The target was a MoaD/ThiS family protein from Chitinophagaceae.

Target sequence: MPLTVSLFGQLSDITGSNIIEVENVIDTNSLINNIKERFPLIKDNKFAVAVDKKIIRENTLLTEQSLVALLPPFSGG

Starting minibinder sequence: DVRAELRRVARRFRREYRRLRRREGSPGFDEGTIELYERLLGLASDYAIDHMSEDQARHLIRFLERFLRD

Folding the sequences together gives this model.
């Protein structure tokens, strides 16, 4: 069952959608790799990954119930 | 109006943010949660709300409401 990922700001502009579905990912490293292959323009963008209401900075396991979002960097430098 | 609704939701979300910030040092405090709130509030600035599409606004409303359903 695919995982849904919410996108905000310029990230949704790059993908053309506010929500994307990603299959066959068990953790955030796999998720990030999948997204970067699928949407090459994201590759060098700095974005944050949120899982279950918090920004994560380490590889994190995912389930079908995980709330996942990609967020652009803070504006203003 | 979807932008007015987003402004109302963002105000509620900012109040939750302030409440969580007051708990700094408490057992439930999480820097990752605070950072997420800060990033989401940045996406919901008055300027951003005025310039995003209505679909982006609806999407952000739905996402923020998941934090406010207590």
């Amino acid at each position: 069952m695919p995982l849904t990922v919410s996108l905000f700001g310029q990230l949704s502009d790059i993908t053309g959608s506010n929500i994307i579905e990603v299959e066959n990912v068990i953790d955030t490293n796999s998720l990030i790799n999948n997204i970067k292959e699928r949407f090459p323009l994201i590759k060098d963008n700095k974005f944050a990954v949120a899982v279950d209401k918090k920004i994560i900075r380490e590889n994190t396991l995912l389930t079908e119930q995980s709330l996942v979002a990609l967020l652009p960097p803070f504006s203003g430098g | 109006d979807v932008r007015a609704e987003l402004r109302r939701v963002a105000r509620r979300f900012r109040r939750e943010y302030r409440r969580l910030r007051r708990r700094e040092g408490s057992p439930g405090f999480d820097e990752g949660t605070i950072e997420l709130y800060e990033r989401l509030l940045g996406l919901a600035s008055d300027y951003a709300i005025d310039h995003m599409s209505e679909d982006q606004a609806r999407h952000l409303i739905r996402f923020l409401e998941r934090f406010l359903r207590d």

All structures and binding outcomes described here were computational predictions, and none was measured.

The first design carried R39Y+F67W. Binder R39 had rested against target A48, I55, L71 and F74 and hydrogen-bonded to the P72 backbone, while binder F67 had touched target K53. The mutant was classified as reducing predicted affinity, so the starting sequence remained the best design so far, the parent and reference for the next. Y39 lost F74 and the bond to P72, and W67 added a backbone hydrogen bond to K53. Binder Q56 and R66 also lost hydrogen bonds, so the cost may have been spread across the interface.

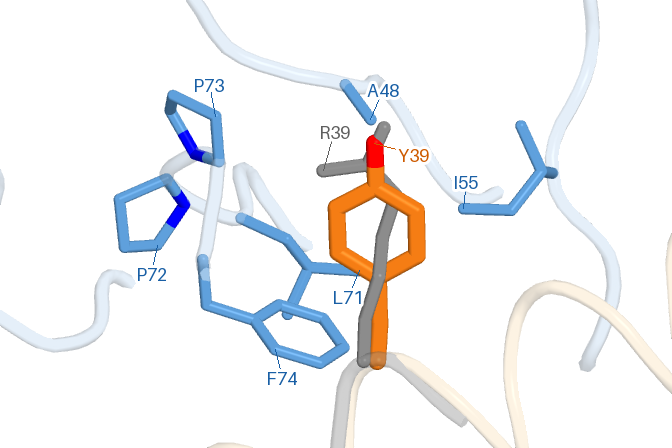
R39Y is shown with target A48, I55, L71, P72, P73 and F74, with the old side chain gray, the new one orange and target residues blue. In every panel, a dashed line is a polar contact in that particular model; the description keeps to bonds found in a majority of the models.

R39L+G42D replaced the same arginine and a glycine that had no steady target contact. With these edits, the binder was predicted to bind better, and both were carried forward. L39 lay against target I55, P73 and F74, while D42 met F74 and hydrogen-bonded to S75, including its backbone. Binder L40 also reached target L71. Leucine plausibly suited this nonpolar patch and aspartate the neighboring serine, although their contributions were not separated.

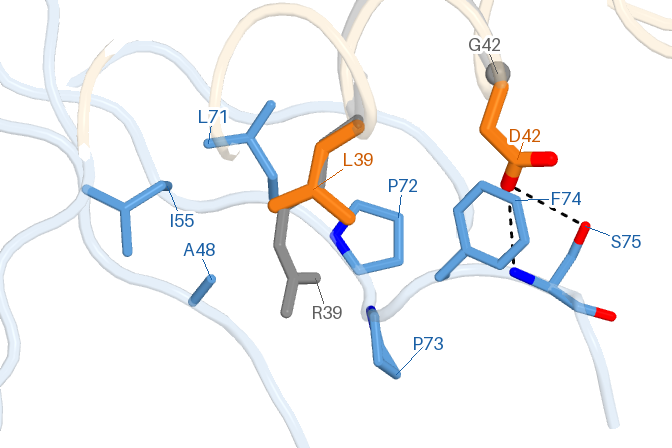
R39L+G42D is shown with target A48, I55, L71, P72, P73, F74 and S75.

The binder was next altered by L39E+L60E, at leucines that had contacted target I55, P73 and F74 (L39) and target F8 (L60). Its predicted grip was greatly loosened, and the edits were dropped. No reliable binding arrangement emerged. Placing carboxylates against nonpolar surfaces probably cost hydration without supplying a charged partner.

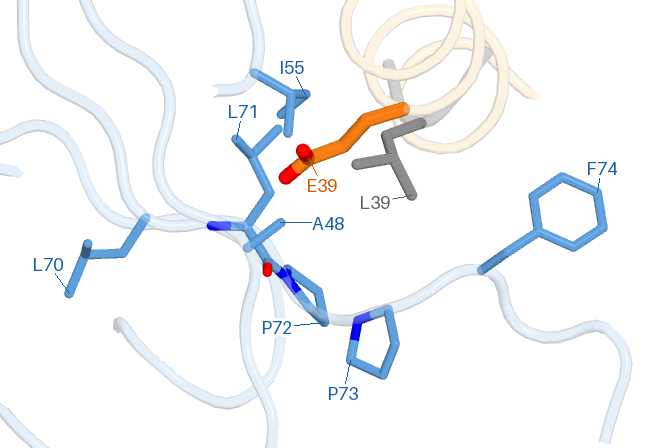
L39E, overlaid on the earlier design's pose, is shown with target A48, I55 and L70 through F74.

In L36W+E38K, binder L36 had sat among target A50, K53, K54, I55 and L71, whereas E38 had only grazed target F74. The pair was classified as strongly affinity-reducing in the model and was discarded. W36 additionally reached target A69 and K38 lay on F74, but binder L40 left L71 and D42 lost its bonds to S75. The bulky indole may have displaced the helix bearing these residues.

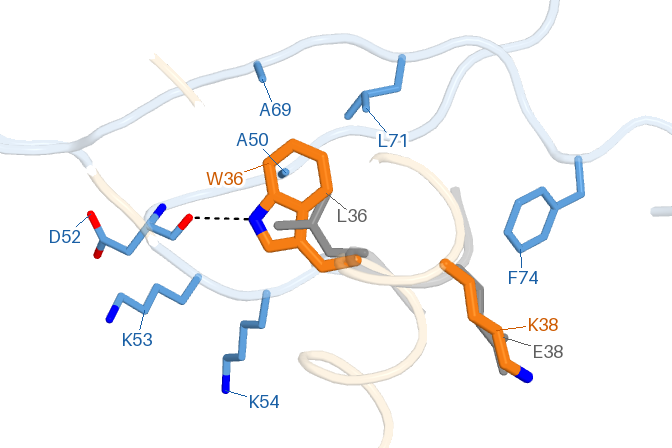
L36W+E38K is shown with target A50, D52, K53, K54, A69, L71 and F74.

L39V+D55V changed the leucine on target I55, P73 and F74 and an aspartate with a backbone hydrogen bond to target N18. Binding was predicted to be worse, and neither edit was kept. V39 touched only L71 and F74, and V55 scarcely reached N18. Binder L36 and L40 both lost target L71, suggesting that the shorter, β-branched valine at 39 supported the surrounding packing less well.

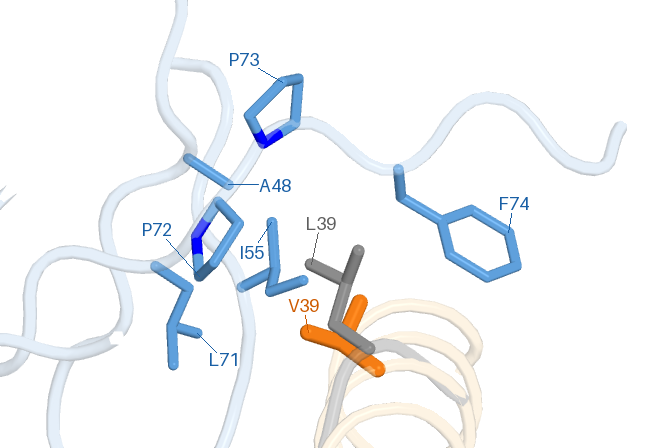
L39V is shown with target A48, I55, L71, P72, P73 and F74.

Before E35V+Q56L, binder E35 had contacted target I55 and formed a salt bridge with R57, and binder Q56 had hydrogen-bonded to target S12 and D13. The edits loosened the modelled grip considerably and were set aside. V35 retained only I55, and L56 merely brushed F8 and N18. Binder D55 and H59 also lost hydrogen bonds, so leucine may have unsettled a polar network that it could not join.

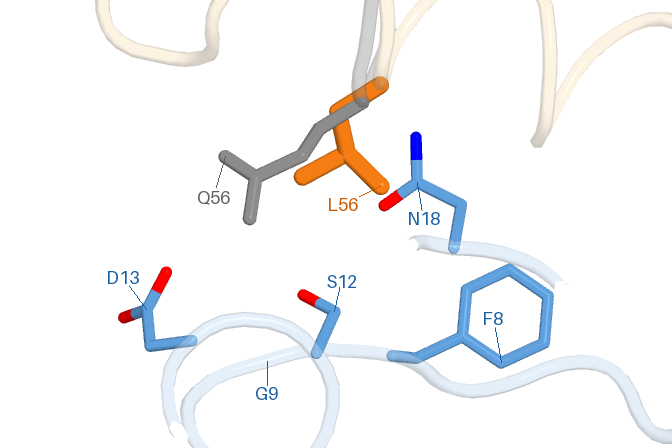
Q56L is shown with target F8, G9, S12, D13 and N18.

D30A+L40E replaced a loop aspartate paired with target K54 and a leucine resting on target L71. The mutant was classed as sharply lowering predicted affinity and was not retained. The complex could not be modelled with confidence. Losing the salt bridge, bringing a charge against L71, or both could have been responsible.

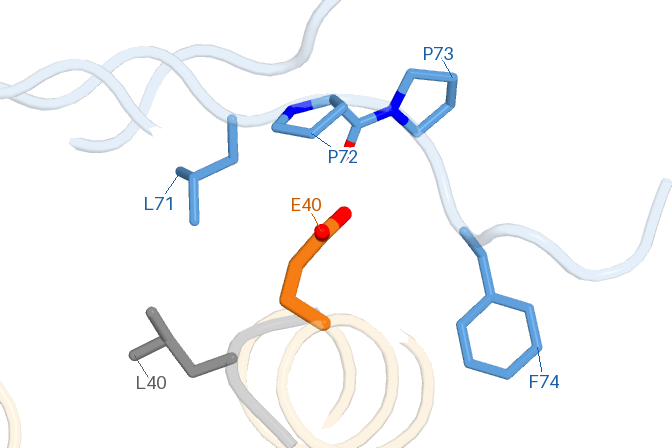
L40E, overlaid on the earlier design's pose, is shown with target L71, P72, P73 and F74.

In R18D+F67V, binder R18 had made no persistent target contact, and binder F67 had leaned on target K53. The binder was expected to bind better with this pair, and it became the best design so far. D18 remained off the interface and V67 hardly touched K53. Binder R69 gained a backbone hydrogen bond to K53, while L36 lost target A50. A smaller residue at 67 may have let the binder's tail settle, but the contacts did not clearly explain the gain.

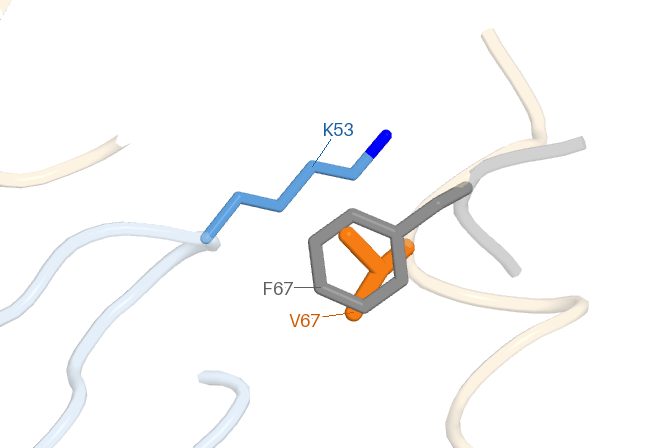
F67V is shown with target K53.

E35R+F63L altered the glutamate contacting target I55 and R57 and the phenylalanine spanning target S6, F8, L67 and A69. The computed grip became much looser, and the edits were dropped. R35 kept I55 without the salt bridge, L63 kept only F8, and binder D42 lost a bond to target S75. Leucine probably covered too little of the strand surface, and arginine may have been repelled by R57.

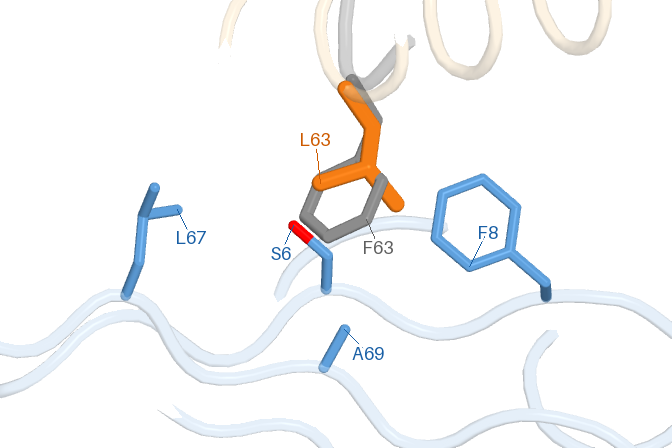
F63L is shown with target S6, F8, L67 and A69.

In L40M+H59M, binder L40 had touched target L71. Binder H59 had lain against target S6, F8, N18 and I19, hydrogen-bonding to the L7 and N18 backbones. The predicted classification was strongly affinity-reducing, and the pair was discarded. M40 reached F8 as well as L71. M59 preserved the packing but neither hydrogen bond, which suggested that filling this site could not replace the polar imidazole.

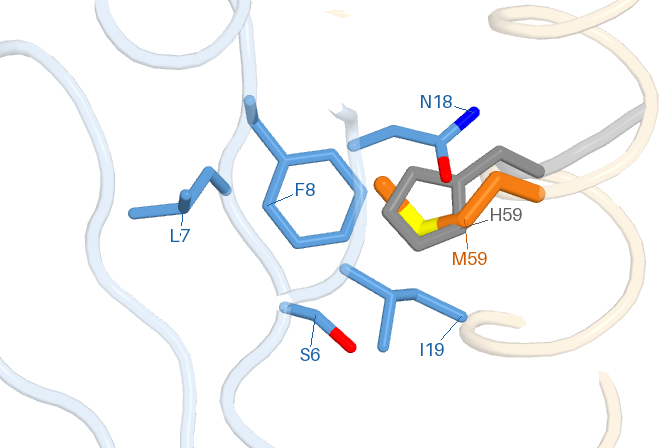
H59M is shown with target S6, L7, F8, N18 and I19.

A48G+R66E changed a binder alanine with no stable target contact and an arginine lying on target L67. The resulting binder was predicted to bind better, and both edits were carried forward. G48 stayed clear of the target, while E66 kept L67 and made a backbone hydrogen bond to target K53. Binder T33 and H59 lost bonds to the K53 and L7 backbones, respectively. A negative charge near K53 may have helped, although no salt bridge appeared.

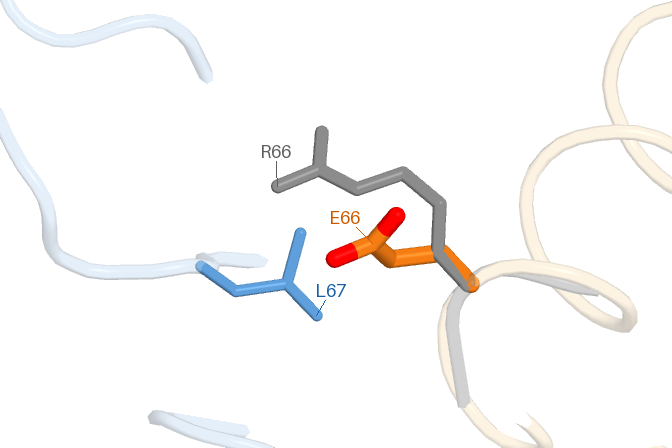
R66E is shown with target L67.

The binder was then altered by L60Q+V67L, where L60 had contacted target F8 and V67 had only skimmed target K53. Its predicted grip was loosened, and the edits were not kept. Q60 still met F8 and the new leucine lay on K53, but binder E66 and R69 lost their backbone bonds to K53. Glutamine was probably a poorer partner for the aromatic ring, and leucine may have shifted the binder's tail.

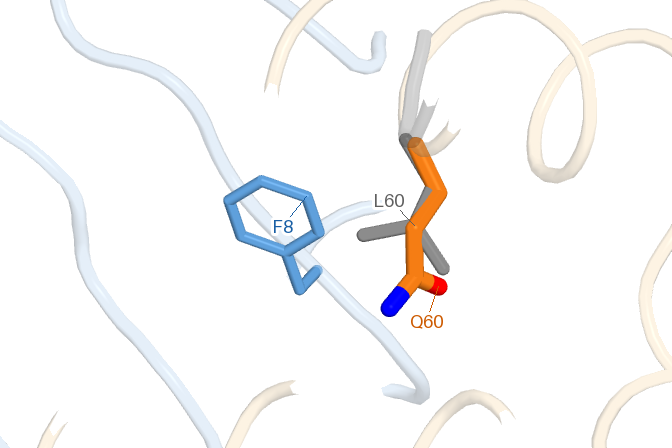
L60Q is shown with target F8.

In G32R+L43Q, binder G32 had formed a backbone-to-backbone hydrogen bond with target I55, and L43 had touched target F8 and P72. The mutant was classified as about neutral for predicted affinity and was not adopted. R32 preserved the backbone bond and lay against K54 and I55, close to the lysine's positive charge. Q43 kept both contacts and bonded to the target G9 backbone, while binder L36 lost target K54 and L71. Gains and losses may have cancelled.

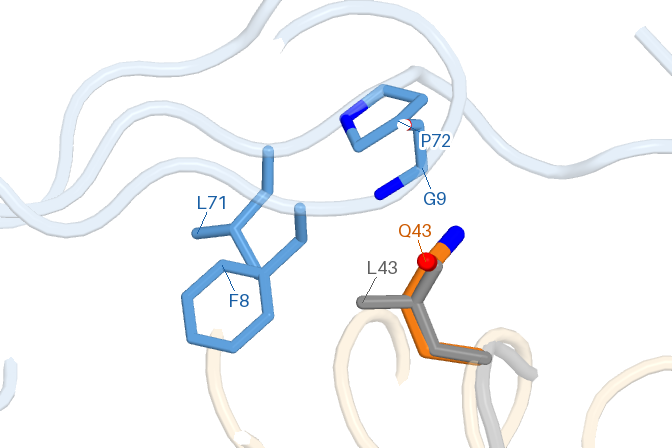
L43Q is shown with target F8, G9, L71 and P72.

D42M+F63V replaced the aspartate engaging target F74 and S75 and the phenylalanine covering target S6, F8, L67 and A69. With these edits the model predicted worse binding, and both were dropped. M42 retained only F74 and V63 only F8. A new salt bridge between binder E66 and target K53 apparently did not offset the lost hydrogen bonds and aromatic packing.

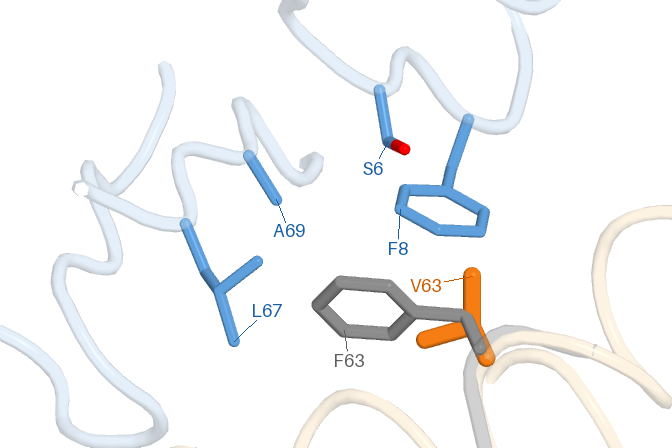
F63V is shown with target S6, F8, L67 and A69.

Before E35Y+D55L, binder E35 had contacted target I55 and paired with R57, and binder D55 had made a backbone bond to target N18. The modelled grip stayed about the same, and the best design so far was unchanged. Y35 lay against I55 and F74, while L55 barely reached N18. Aromatic packing may have compensated for the salt bridge, as valine and arginine at 35 had not reached F74.

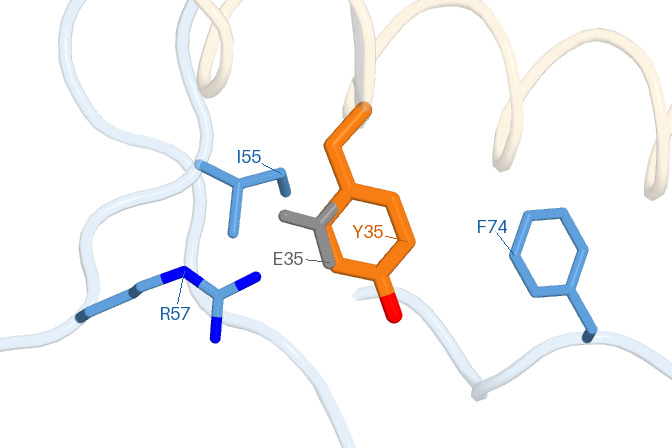
E35Y is shown with target I55, R57 and F74.

L36M+L43F changed leucines that had contacted target K53, K54, I55 and L71 (L36) and target F8 and P72 (L43). The pair was classed as affinity-reducing in the prediction and was discarded. M36 exchanged L71 for A50, and F43 exchanged P72 for G9. Binder L39 also lost target F74, and Q56 its bond to target D13. The new shapes probably fitted the stretch from L71 to F74 less well.

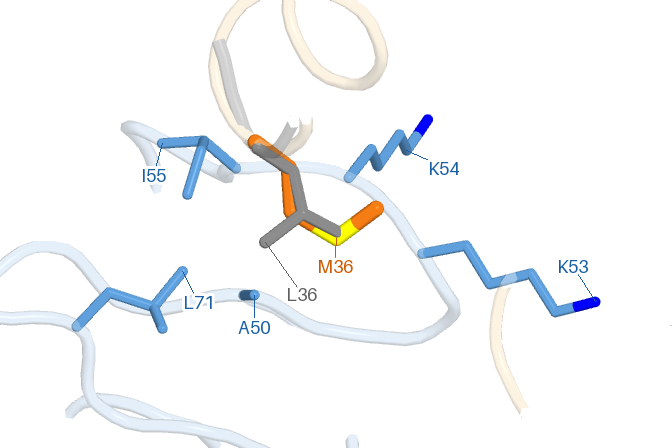
L36M is shown with target A50, K53, K54, I55 and L71.

In E38M+V67I, binder E38 and V67 had made only glancing contact with target F74 and K53, respectively. The binder was predicted to bind about equally well, and the edits were not adopted. M38 remained marginal, I67 rested on K53, and binder T33 and L36 regained target K53 and A50, respectively. Both edited positions seemed peripheral enough to tolerate these replacements.

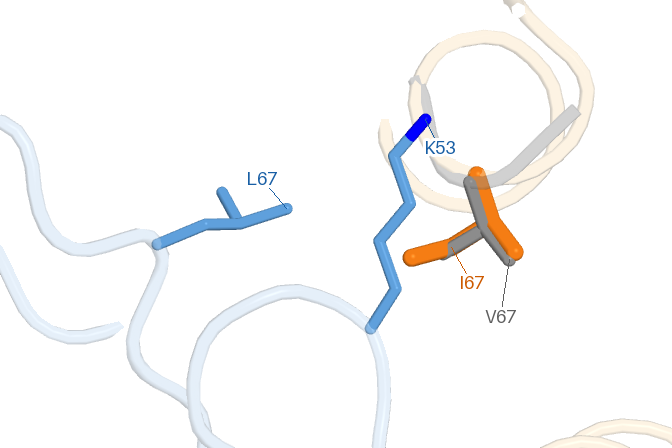
V67I is shown with target K53 and L67.

L39F+Q56R altered the leucine that by then touched target I55, L71, P73 and F74 and the glutamine bonded to target S12 and D13. The computed grip was loosened, and the pair was dropped. F39 additionally reached target A48 and P72, but binder L36 lost L71. R56 formed a salt bridge with D13 and gave up S12. As with tyrosine, a ring at 39 may have fitted poorly despite its broad contact.

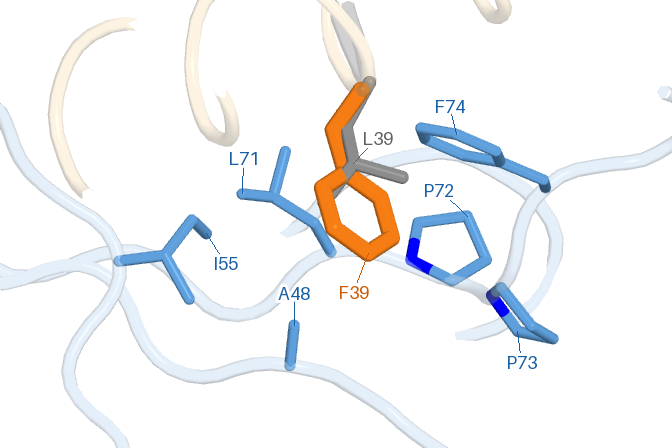
L39F is shown with target A48, I55, L71, P72, P73 and F74.

In D55N+F63W, binder D55 had made a backbone bond to target N18, and F63 had covered target S6, F8, L67 and A69. The mutant was classified as reducing predicted affinity and was not kept. N55 preserved the bond, and W63 added target V68 and a hydrogen bond to S6. Binder E66 left target L67 for a salt bridge with K53, and binder R69 lost its bond to K53. The larger ring may have crowded the helix end, although the contacts alone did not explain the decline.

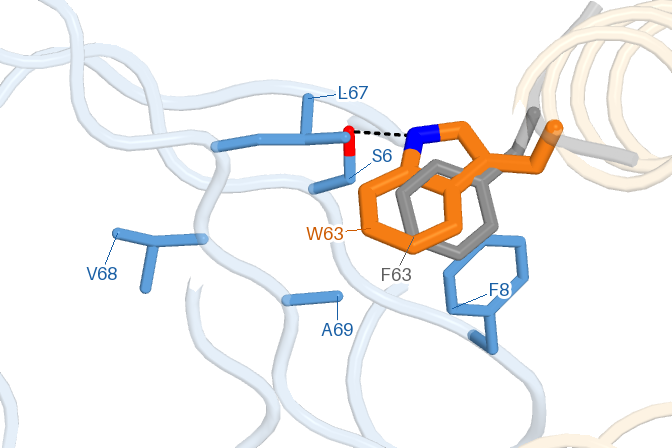
F63W is shown with target S6, F8, L67, V68 and A69.

The best design overall carried R18D+R39L+G42D+A48G+R66E+F67V. It had a confidently modelled interface and was predicted to bind far better than the starting design.

Final sequence: DVRAELRRVARRFRREYDRLRRREGSPGFDEGTIELYELLLDLASDYGIDHMSEDQARHLIRFLEEVLRD

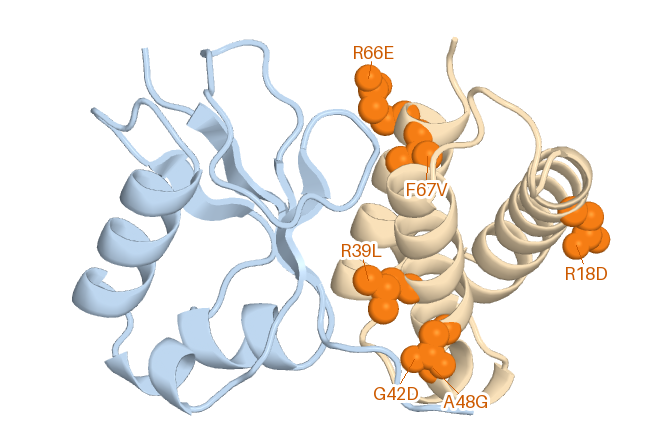
The final complex is shown with the target pale blue, the binder pale orange and side chains that differ from the start as orange spheres.

Because edits were paired, preferences at single positions remained inferences. The predictions favored binder leucines at 36, 39 and 40 against the nonpolar surface formed by target I55, L71, P73 and F74. They also favored L60 against target F8, and phenylalanine at 63 across target S6, F8, L67 and A69. Around this packing, the preferred binder residues were polar: D42 at target S75, Q56 at S12 and D13, H59 at the N18 backbone and, less certainly, D30 at K54 and E66 near K53. Binder position 35 accepted glutamate or tyrosine, 43 leucine or glutamine, and 67 valine or isoleucine.

The predictions disfavored designs with carboxylates at binder positions 39, 40 or 60, nonpolar replacements at 42, 56 or 59, smaller residues at 63, or larger rings at 36, 39 or 63. Side chains that matched the local shape and preserved neighboring hydrogen bonds generally fared better than those that simply touched more of the target.